A protein surface that mixes carboxylates, hydrophobic side chains and exposed backbone poses a problem of compensation: a binder can gain from burying the nonpolar parts, but pays for each polar group that it strips of water and leaves without a partner. The site considered here, on a metalloendopeptidase from a fish of the order Cypriniformes, is such a surface, formed by several strands and their neighboring loops. All structures and outcomes below are computational predictions, and none has been tested by experiment.

Target sequence: MLWLILLFAWLYEAWGTPVDTLKATDIQYDEGYSPKSGPPHLIKTSETQLDFEGDYAVQEGDILLPTDRNAVSELWAKLDGSLSVPYEIDSVIEGRTKDILNAFNMISKKTCVRFRPHTNETDFLHFELGNGCASYVGCKGGEQPLLIGPKCKVGNICHEILHALGFHHEHSRYDRGDHITILKGNIASGKEDNFLKRNGNTFGLEYDLESILHYGNNYFSRNGKPTIQPKDSGVIIGQRTHLSDLDVQRIRKLYHCDKGQNKVQVTC

Starting binder, a 114-residue nanobody: QVQLVETGGGLVQPGGSLRLSCTASGFPFGKYRNTWYRQAPGKQRELVAVIYSLTGRTNYTDSVRGRFTISRDNTKNMVYLQMNSLKPEDTAVYYCNVGSSSSWGQGTQVTVSS

Predicted starting complex, target first:
């Protein structure tokens, strides 16, 4: 008993926080919060916590905003004729390696996107410790942080990687009004802009209530009641367990997995 | 290509202070995590301090925690290591690095001797 306490204290100083003990097989919805339960509370999830805390310039909960407002989002370039995203895992979160690799596998087993350990590439993902999950959208160039917090499970990591690949949240689509209702009265004060629509390429694909990029029903709720209600009452939104078929299709379309490579390689 | 230049080393008595500086031409430090390493004679290069680009968090090896402070000035594109309460064990060549660059500068010698 006493020896284990001393070992943990030593490991804390060398290796980071105790929350690194999350297992790779603990894939769940990103909802420490059920839509059918609980008193009205301000609920922070792995994808909303940074936005509520206000420590970073974020949009929509988990989208990091670049300091250079003239920067554009780019696609990840092919390397040696194959699409491979270079990555590093910060030593402080080495205990999350299995979760990160499992998130890579969720993407790579159904698309042409691959991930390789960084060596000398200028542009790469750097997985690092945060209080919640967050990513930039697209390739911003250079060492690109992707934040992993203690509540970020495999599906949440996959969700953030999709942001890094160039995808926005599904609920921000211009055609969302055919599929969901935004319940503005339940949105926490100061968080209304997280529900603005944005332009984006839909690839002609339908609105996807099952997308891993879709908000849950009570994201940014002030009172525990839904902020988003699907018009199809049989559908549950906010899953973080898998890529939907449409998630796979949009990745394959954006990165040209089926049609060969027409994109000129660019540095981000 | 990154060219790193470390300055500010020297000979100092135990208990003294030094401030190391690191510059890189044509390369924005603020976009990458910044690291100080040191290498004593006959030993491997070891991490001393890190500052992360996004979060601004810092971390230190145990032997320097509370005595050394890493900082940066993005407007001057410079990274610093403030070393206080220096000990003979801190004698080493000190190197800065950016991200995971495999390019190293010449380093700057710190000698702590009575």
């Amino acid at each position: 008993m006493l020896w284990l306490i001393l070992l943990f204290a030593w490991l804390y100083e060398a290796w980071g926080t105790p929350v690194d003990t999350l297992k790779a097989t603990d894939i769940q919805y990103d909802e420490g919060y059920s839509p059918k339960s609980g008193p009205p509370h301000l609920i922070k999830t792995s994808e909303t916590q940074l936005d509520f805390e206000g420590d970073y310039a974020v949009q929509e909960g988990d989208i990091l905003l670049p300091t250079d407002r003239n920067a554009v989002s780019e696609l990840w370039a092919k390397l040696d004729g194959s699409l491979s995203v270079p990555y590093e895992i910060d030593s402080v979160i080495e205990g999350r390696t299995k979760d990160i690799l499992n998130a890579f596998n969720m993407i790579s087993k159904k698309t042409c996107v691959r991930f390789r350990p960084h060596t000398n590439e200028t542009d790469f993902l750097h997985f690092e410790l945060g209080n919640g999950c967050a990513s930039y959208v697209g390739c911003k160039g250079g060492e690109q942080p992707l934040l992993i917090g203690p509540k970020c499970k495999v599906g949440n990591i996959c969700h953030e990687i999709l942001h890094a690949l160039g995808f926005h949240h599904e609920h921000s689509r211009y055609d969302r009004g055919d599929h969901i209702t935004i319940l503005k009265g339940n949105i926490a004060s100061g968080k209304e802009d997280n529900f603005l629509k944005r332009n984006g390429n839909t690839f002609g694909l339908e609105y996807d209530l099952e997308s891993i990029l879709h908000y849950g029903n009570n994201y940014f709720s002030r009172n525990g009641k839904p902020t988003i209600q699907p018009k199809d009452s049989g559908v549950i939104i906010g899953q973080r367990t898998h890529l939907s078929d449409l998630d796979v299709q949009r990745i394959r379309k954006l990165y040209h997995c089926d049609k060969g490579q027409n994109k000129v390689q660019v540095t981000c | 290509q990154v060219q790193l230049v470390e300055t500010g080393g020297g000979l100092v008595q135990p208990g003294g202070s030094l401030r190391l500086s690191c510059t890189a031409s044509g390369f924005p430090f603020g976009k990458y995590r910044n690291t100080w390493y040191r290498q004593a004679p006959g030993k491997q290069r070891e991490l001393v301090a890190v500052i992360y680009s996004l979060t601004g968090r810092t971390n230190y090896t145990d032997s320097v925690r509370g005595r050394f402070t890493i900082s940066r000035d993005n407007t001057k594109n410079m990274v610093y290591l403030q070393m206080n309460s220096l000990k003979p064990e801190d004698t080493a060549v000190y190197y800065c690095n950016v991200g995971s660059s495999s390019s190293w500068g010449q380093g700057t010698q710190v000698t702590v001797s009575s």

Residues are numbered sequentially along each chain, without an antibody numbering scheme. Each round is made on the current lead and compared with it, beginning with the starting design.

Round 1 makes Y32→F in CDR1, and the predicted effect is unfavorable for binding. The tyrosine lies against target G142 and E143. Phenylalanine keeps both contacts and adds one with target F124, so the contacts do not explain the decline. The only chemical difference is the hydroxyl, which suggests that it has some value even without a modelled hydrogen bond. The lead is unchanged.

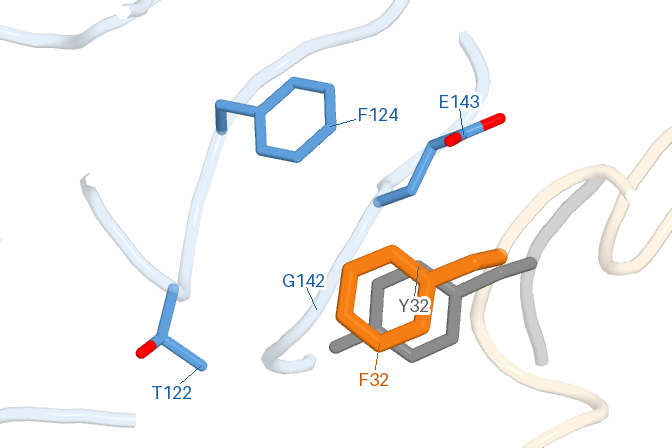
Y32→F near target T122, F124, G142 and E143, with the old side chain in gray, the new one in orange and target residues in blue. The close-ups each come from a single predicted structure, whose polar contacts are dashed; the text goes by what most predictions agree on, which may be fewer bonds.

In round 2, R33→Y in CDR1 is predicted to weaken binding to the target greatly. The arginine forms salt bridges with target E88 and E143, hydrogen-bonds to H126 and makes a backbone hydrogen bond with E143. The variant cannot be placed on the target with confidence. A neutral phenol presumably cannot stand in for a cation that serves two carboxylates at once, and R33 stays.

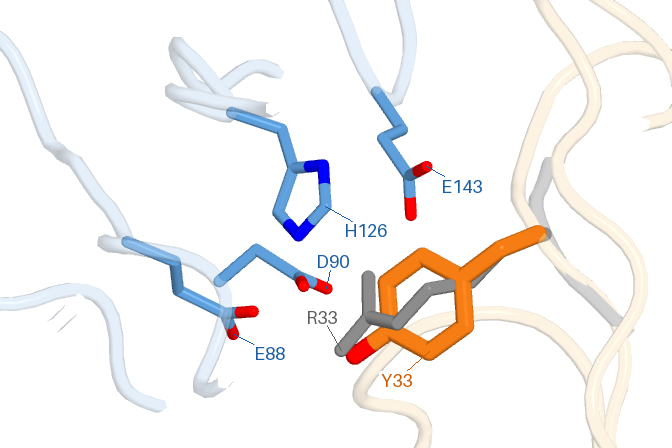
R33→Y, overlaid on the earlier pose, with target E88, D90, H126 and E143.

Round 3, Y52→H in CDR2, gives what is predicted to be a far worse binder. The tyrosine rests against target D90 and hydrogen-bonds to it, whereas the histidine variant has no reliable pose. Histidine can also donate a hydrogen bond, but it is shorter and may not reach the carboxylate. The change is dropped.

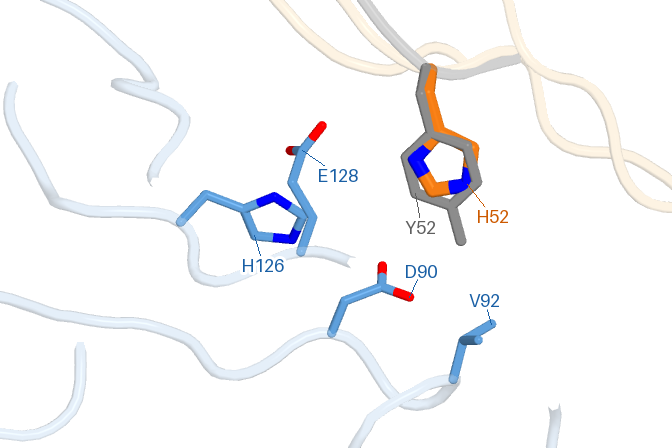
Y52→H, overlaid on the earlier pose, with target D90, V92, H126 and E128.

Round 4 makes Y32→L, with a strongly unfavorable predicted effect. No well-defined complex emerges to replace the one in which the ring covers target G142 and E143. Since phenylalanine costs less, the likely inference is that a flat ring suits this glycine-containing stretch better than a branched aliphatic group. Y32 is retained.

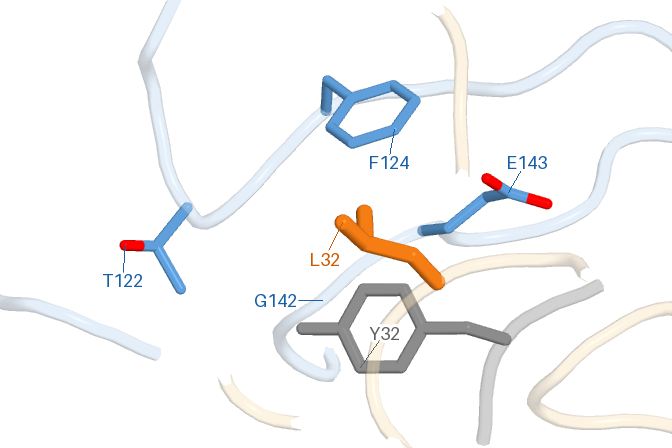
Y32→L beside target T122, F124, G142 and E143.

In round 5, R57→K in CDR2 is predicted to strengthen binding. The arginine lies on target L129 and hydrogen-bonds to N131, while the lysine only grazes target Y56. The pose shifts, however, and binder Y32 gains a hydrogen bond to the backbone of target T122 along with packing against F124. The benefit thus seems to come from the reseating of the nanobody more than from the lysine's own contacts. This variant becomes the current lead.

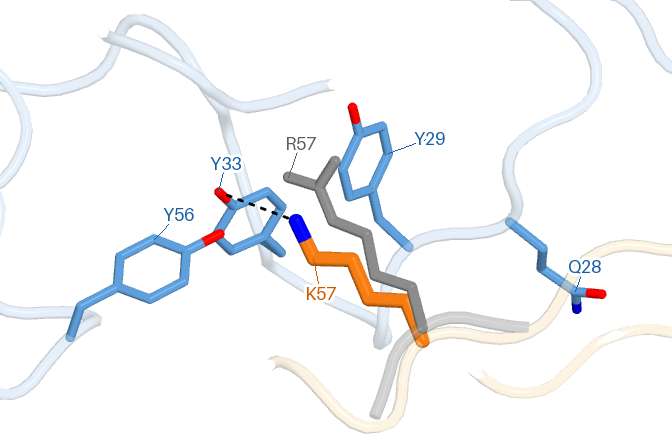
R57→K, with the old binder overlaid on the new pose, near target Q28, Y29, Y33 and Y56.

Round 6, N59→K in CDR2, yields a worse binder by prediction. The asparagine makes only marginal contact with target V92; the lysine packs against it, and the pose shifts again. The added contact does not account for the loss, although a charged side chain beside a valine may be a poor match. The lead keeps N59.

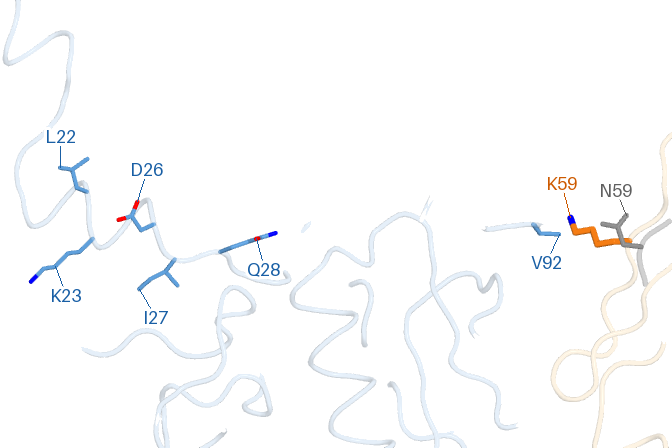
N59→K among target L22, K23, D26, I27, Q28 and V92.

Round 7 makes S102→L in CDR3, and the computed effect is favorable for binding. The serine skims target N120, and the leucine does little more, brushing N120, E121 and T122. The new contacts arise elsewhere, on the target's N-terminal segment: binder R45 packs against P18, binder V50 against L22, and binder N59 hydrogen-bonds to the backbone of K23. How the leucine brings this about is not evident from its contacts. It is carried forward together with K57.

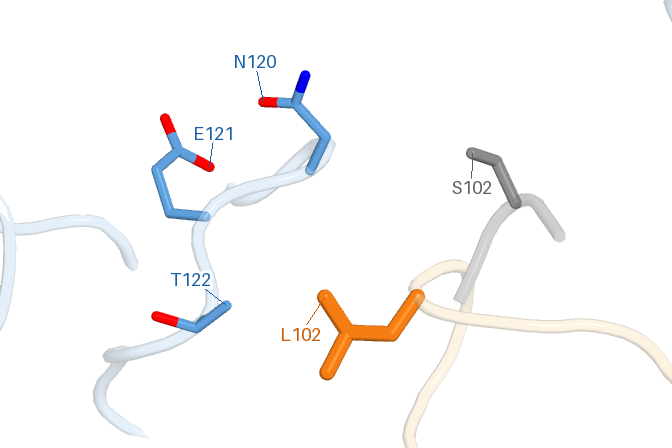
S102→L, with the old binder overlaid on the new pose, near target N120, E121 and T122.

In round 8, Y32→F and N59→L together are predicted to weaken binding sharply. Y32 now hydrogen-bonds to the backbone of target T122 and packs on T122, F124, G142 and E143; phenylalanine retains only the last two. N59 touches target L22, D26 and I27 and bonds to the K23 backbone, whereas leucine makes only packing contacts, with I27 and V92. Binder framework residues Y37, Q44 and R45 also lose their hold on target P18 and V19. Each change removes a hydrogen bond, and the loss cannot be apportioned between them, though it agrees with round 1. Neither is kept.

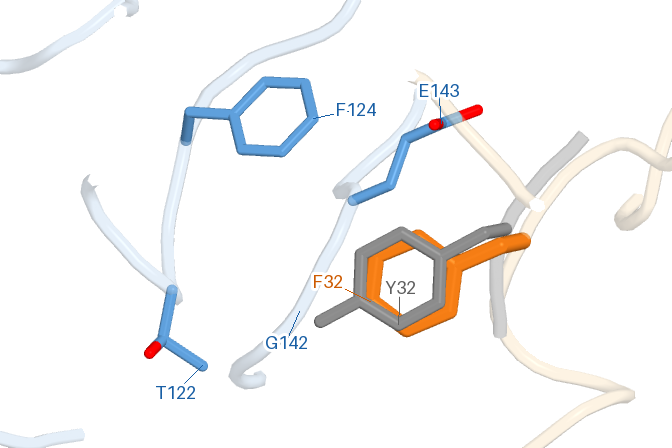
Y32→F, one of the round's two changes, with target T122, F124, G142 and E143.

Round 9, R33→I, is predicted to give a much poorer binder. With the arginine's links to target E88, E143 and H126 removed, no trustworthy pose is found. A short hydrocarbon side chain has nothing to offer acidic groups, so the lead stands.

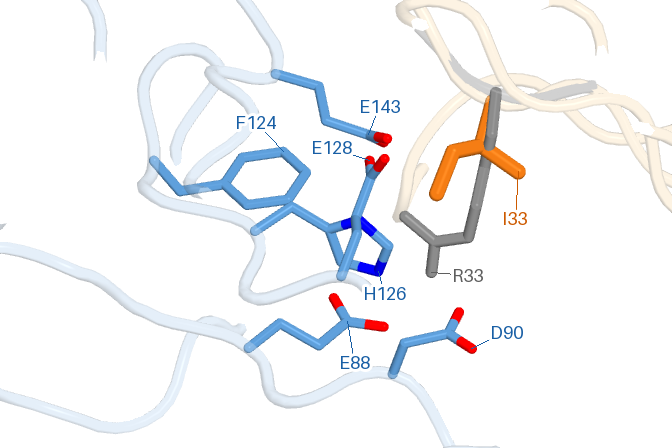
R33→I, overlaid on the earlier pose, with target E88, D90, F124, H126, E128 and E143.

Round 10 makes Y52→A, and the predicted effect is highly unfavorable. In the current lead, the tyrosine hydrogen-bonds to target D90 and packs on both D90 and H126. Alanine has neither ring nor hydroxyl, and the placement of the binder becomes uncertain. Read with the histidine result, this suggests that the position needs both length and a hydrogen-bond donor. Y52 remains.

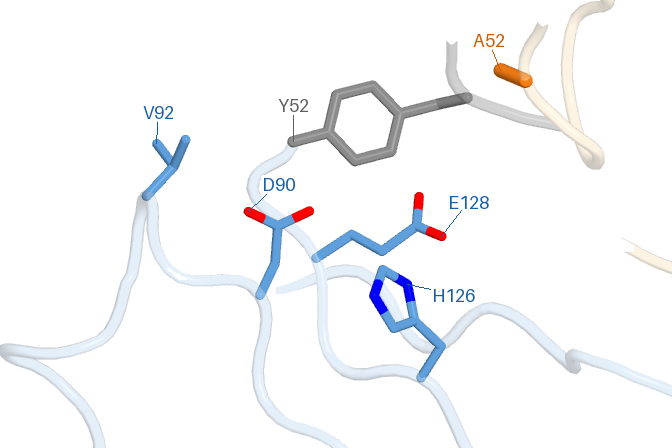
Y52→A beside target D90, V92, H126 and E128.

In round 11, R33→Y, now on the lead carrying K57 and L102, is predicted to weaken binding severely. As in round 2, the salt bridges to target E88 and E143 are forfeited and no dependable pose results. The gains made elsewhere apparently do not relieve the need for arginine, and the change is discarded.

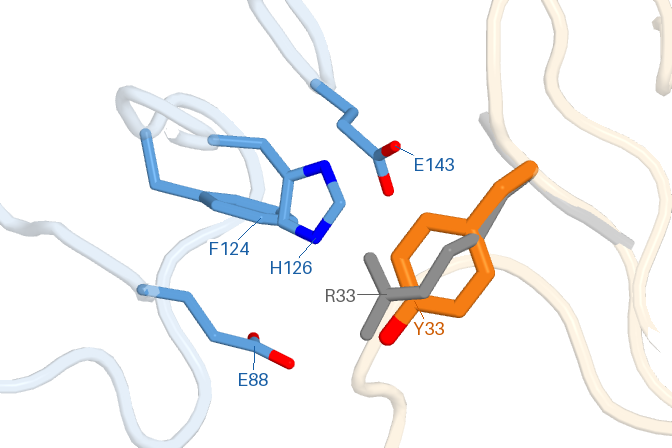
R33→Y, overlaid on the earlier pose, with target E88, F124, H126 and E143.

Round 12 combines L54→Y and K57→R in CDR2, giving a better predicted binder. L54 sits among target Y56, L64, P145 and L147. The tyrosine instead packs on target Y136, K140, Q144 and P145 and hydrogen-bonds to the backbone of K140 and G141, pairing ring burial with polar recognition of a loop. K57 has by now settled against target I27 and Y29, with a hydrogen bond to Y56. Arginine gives up that packing but keeps the bond, lies against Y56 and adds a bond to the L129 backbone. In addition, binder Y52 reaches target E128, and binder S53 packs on target E143 and bonds to its backbone.

Neither change is isolated, so the credit belongs to the pair. Given round 5, the preference between lysine and arginine at 57 may depend on the surrounding residues and the pose. Both changes enter the current lead.

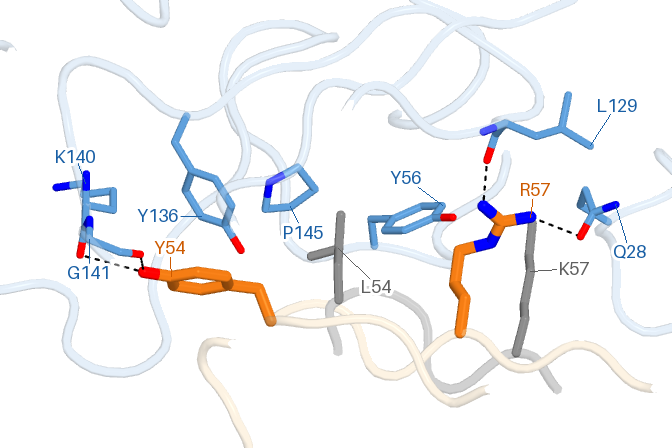
L54→Y and K57→R with target Q28, Y56, L129, Y136, K140, G141 and P145.

Round 13 makes Y54→N and R57→I, with a strongly unfavorable computed effect. The tyrosine's contacts around target K140 and G141 vanish, as do the arginine's bonds to target Y56 and L129. The binder adopts a different pose, in which N54 only just meets target T67 and I57 skirts target Q59 and L65. Removing both CDR2 attachments probably leaves too little to fix the orientation, and the lead is unchanged.

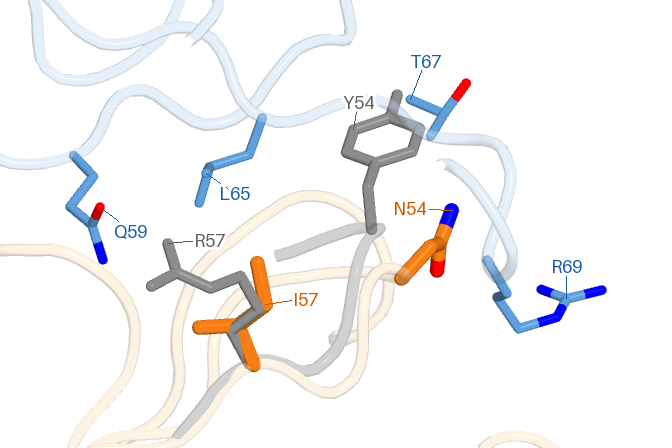
Y54→N and R57→I, with the old binder overlaid on the new pose, near target Q59, L65, T67 and R69.

In round 14, K31→Y in CDR1 and G99→Y in CDR3 are predicted to weaken binding substantially. Position 31 keeps its main-chain hydrogen bond with target E143 but loses the lysine's bond to the backbone of target K140. G99 is in slight contact with target E143, and the much larger tyrosine manages only glancing contacts with H118, T122, F124 and E143. Binder R45 also parts from target P18, and binder Y54 from target Q144. The added bulk appears to disturb the fit without supplying useful packing, though either change could be responsible. Both are dropped.

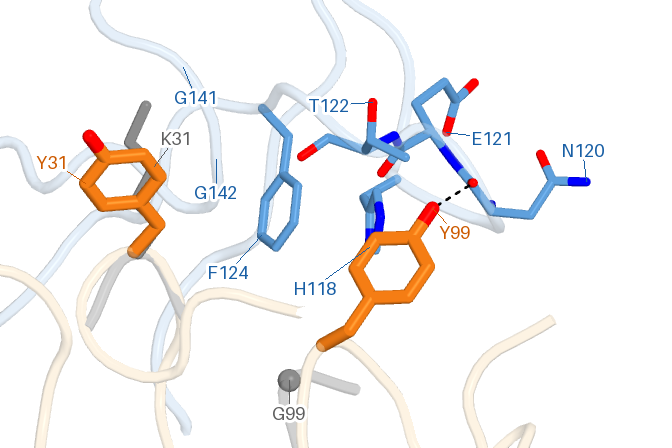
K31→Y and G99→Y with target H118, N120, E121, T122, F124, G141 and G142.

Round 15, R57→I with G99→N, is expected to give a far weaker binder. Isoleucine trades the arginine's hydrogen bonds to target Y56 and L129 for packing on target I27. N99 merely brushes target F124, where glycine brushed E143. The contacts of binder R45 with target P18 and of binder S53 with target E143 are lost as well. The missing hydrogen bonds are a plausible cause, but so is the replacement of glycine, and the lead stands.

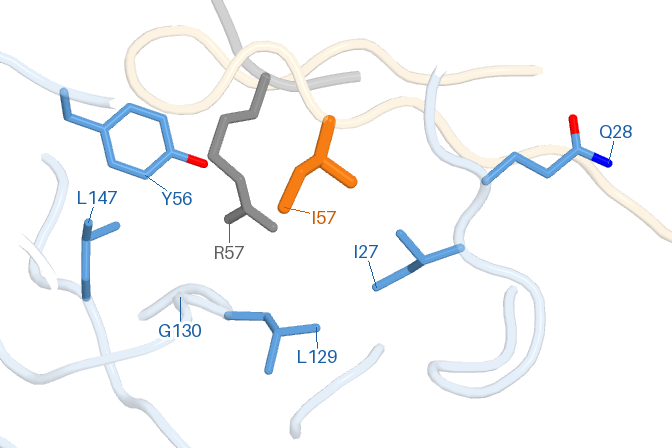
R57→I, one of the round's two changes, with target I27, Q28, Y56, L129, G130 and L147.

The best design overall is the lead from round 12, which has a confidently modelled interface and is predicted to bind far better than the starting design. It differs from the start only by L54→Y and S102→L, position 57 having returned to arginine.

Final sequence: QVQLVETGGGLVQPGGSLRLSCTASGFPFGKYRNTWYRQAPGKQRELVAVIYSYTGRTNYTDSVRGRFTISRDNTKNMVYLQMNSLKPEDTAVYYCNVGSSLSWGQGTQVTVSS

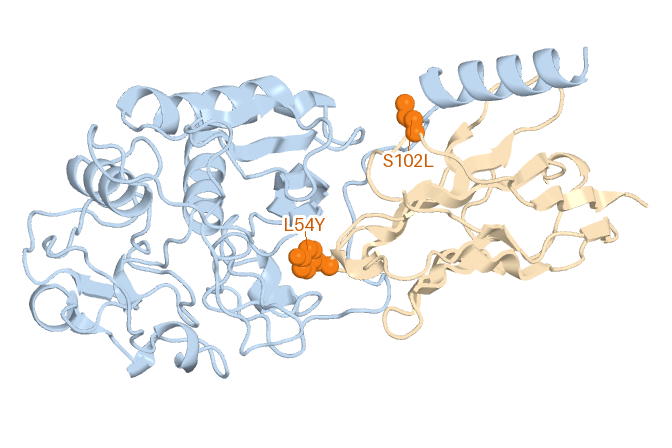
The final complex, with the target in pale blue, the binder in pale orange and the side chains that differ from the start as orange spheres.

The predictions favor a binder that meets this target's acidic patch with arginine at 33, which in the final model bridges target E88, D90 and E143, and with tyrosine at 52, bonded to D90. Every replacement tried at either position leaves the pose uncertain. They also favor tyrosine at 32, with its ring on target F124, G142 and E143 and a hydrogen bond to the T122 backbone. Tyrosine at 54, engaging the target's K140–G141 loop, is favored together with arginine at 57, a long donor that reaches target Y56 and the L129 backbone. Leucine at 102 helps for reasons that remain unclear, while binder N59 and framework residues Y37, Q44, R45, L47, D62 and W104 hold the target's P18–K23 segment.

The predictions argue against neutral residues at 33, shorter ones at 52, loss of the hydroxyl or ring at 32, and lysine at 59. On the weaker evidence of paired changes, they also disfavor tyrosine at 31, asparagine at 54, isoleucine at 57, leucine at 59 and replacement of G99. Across the site, the preferred side chains are mostly those that both cover surface and supply a polar partner to the target.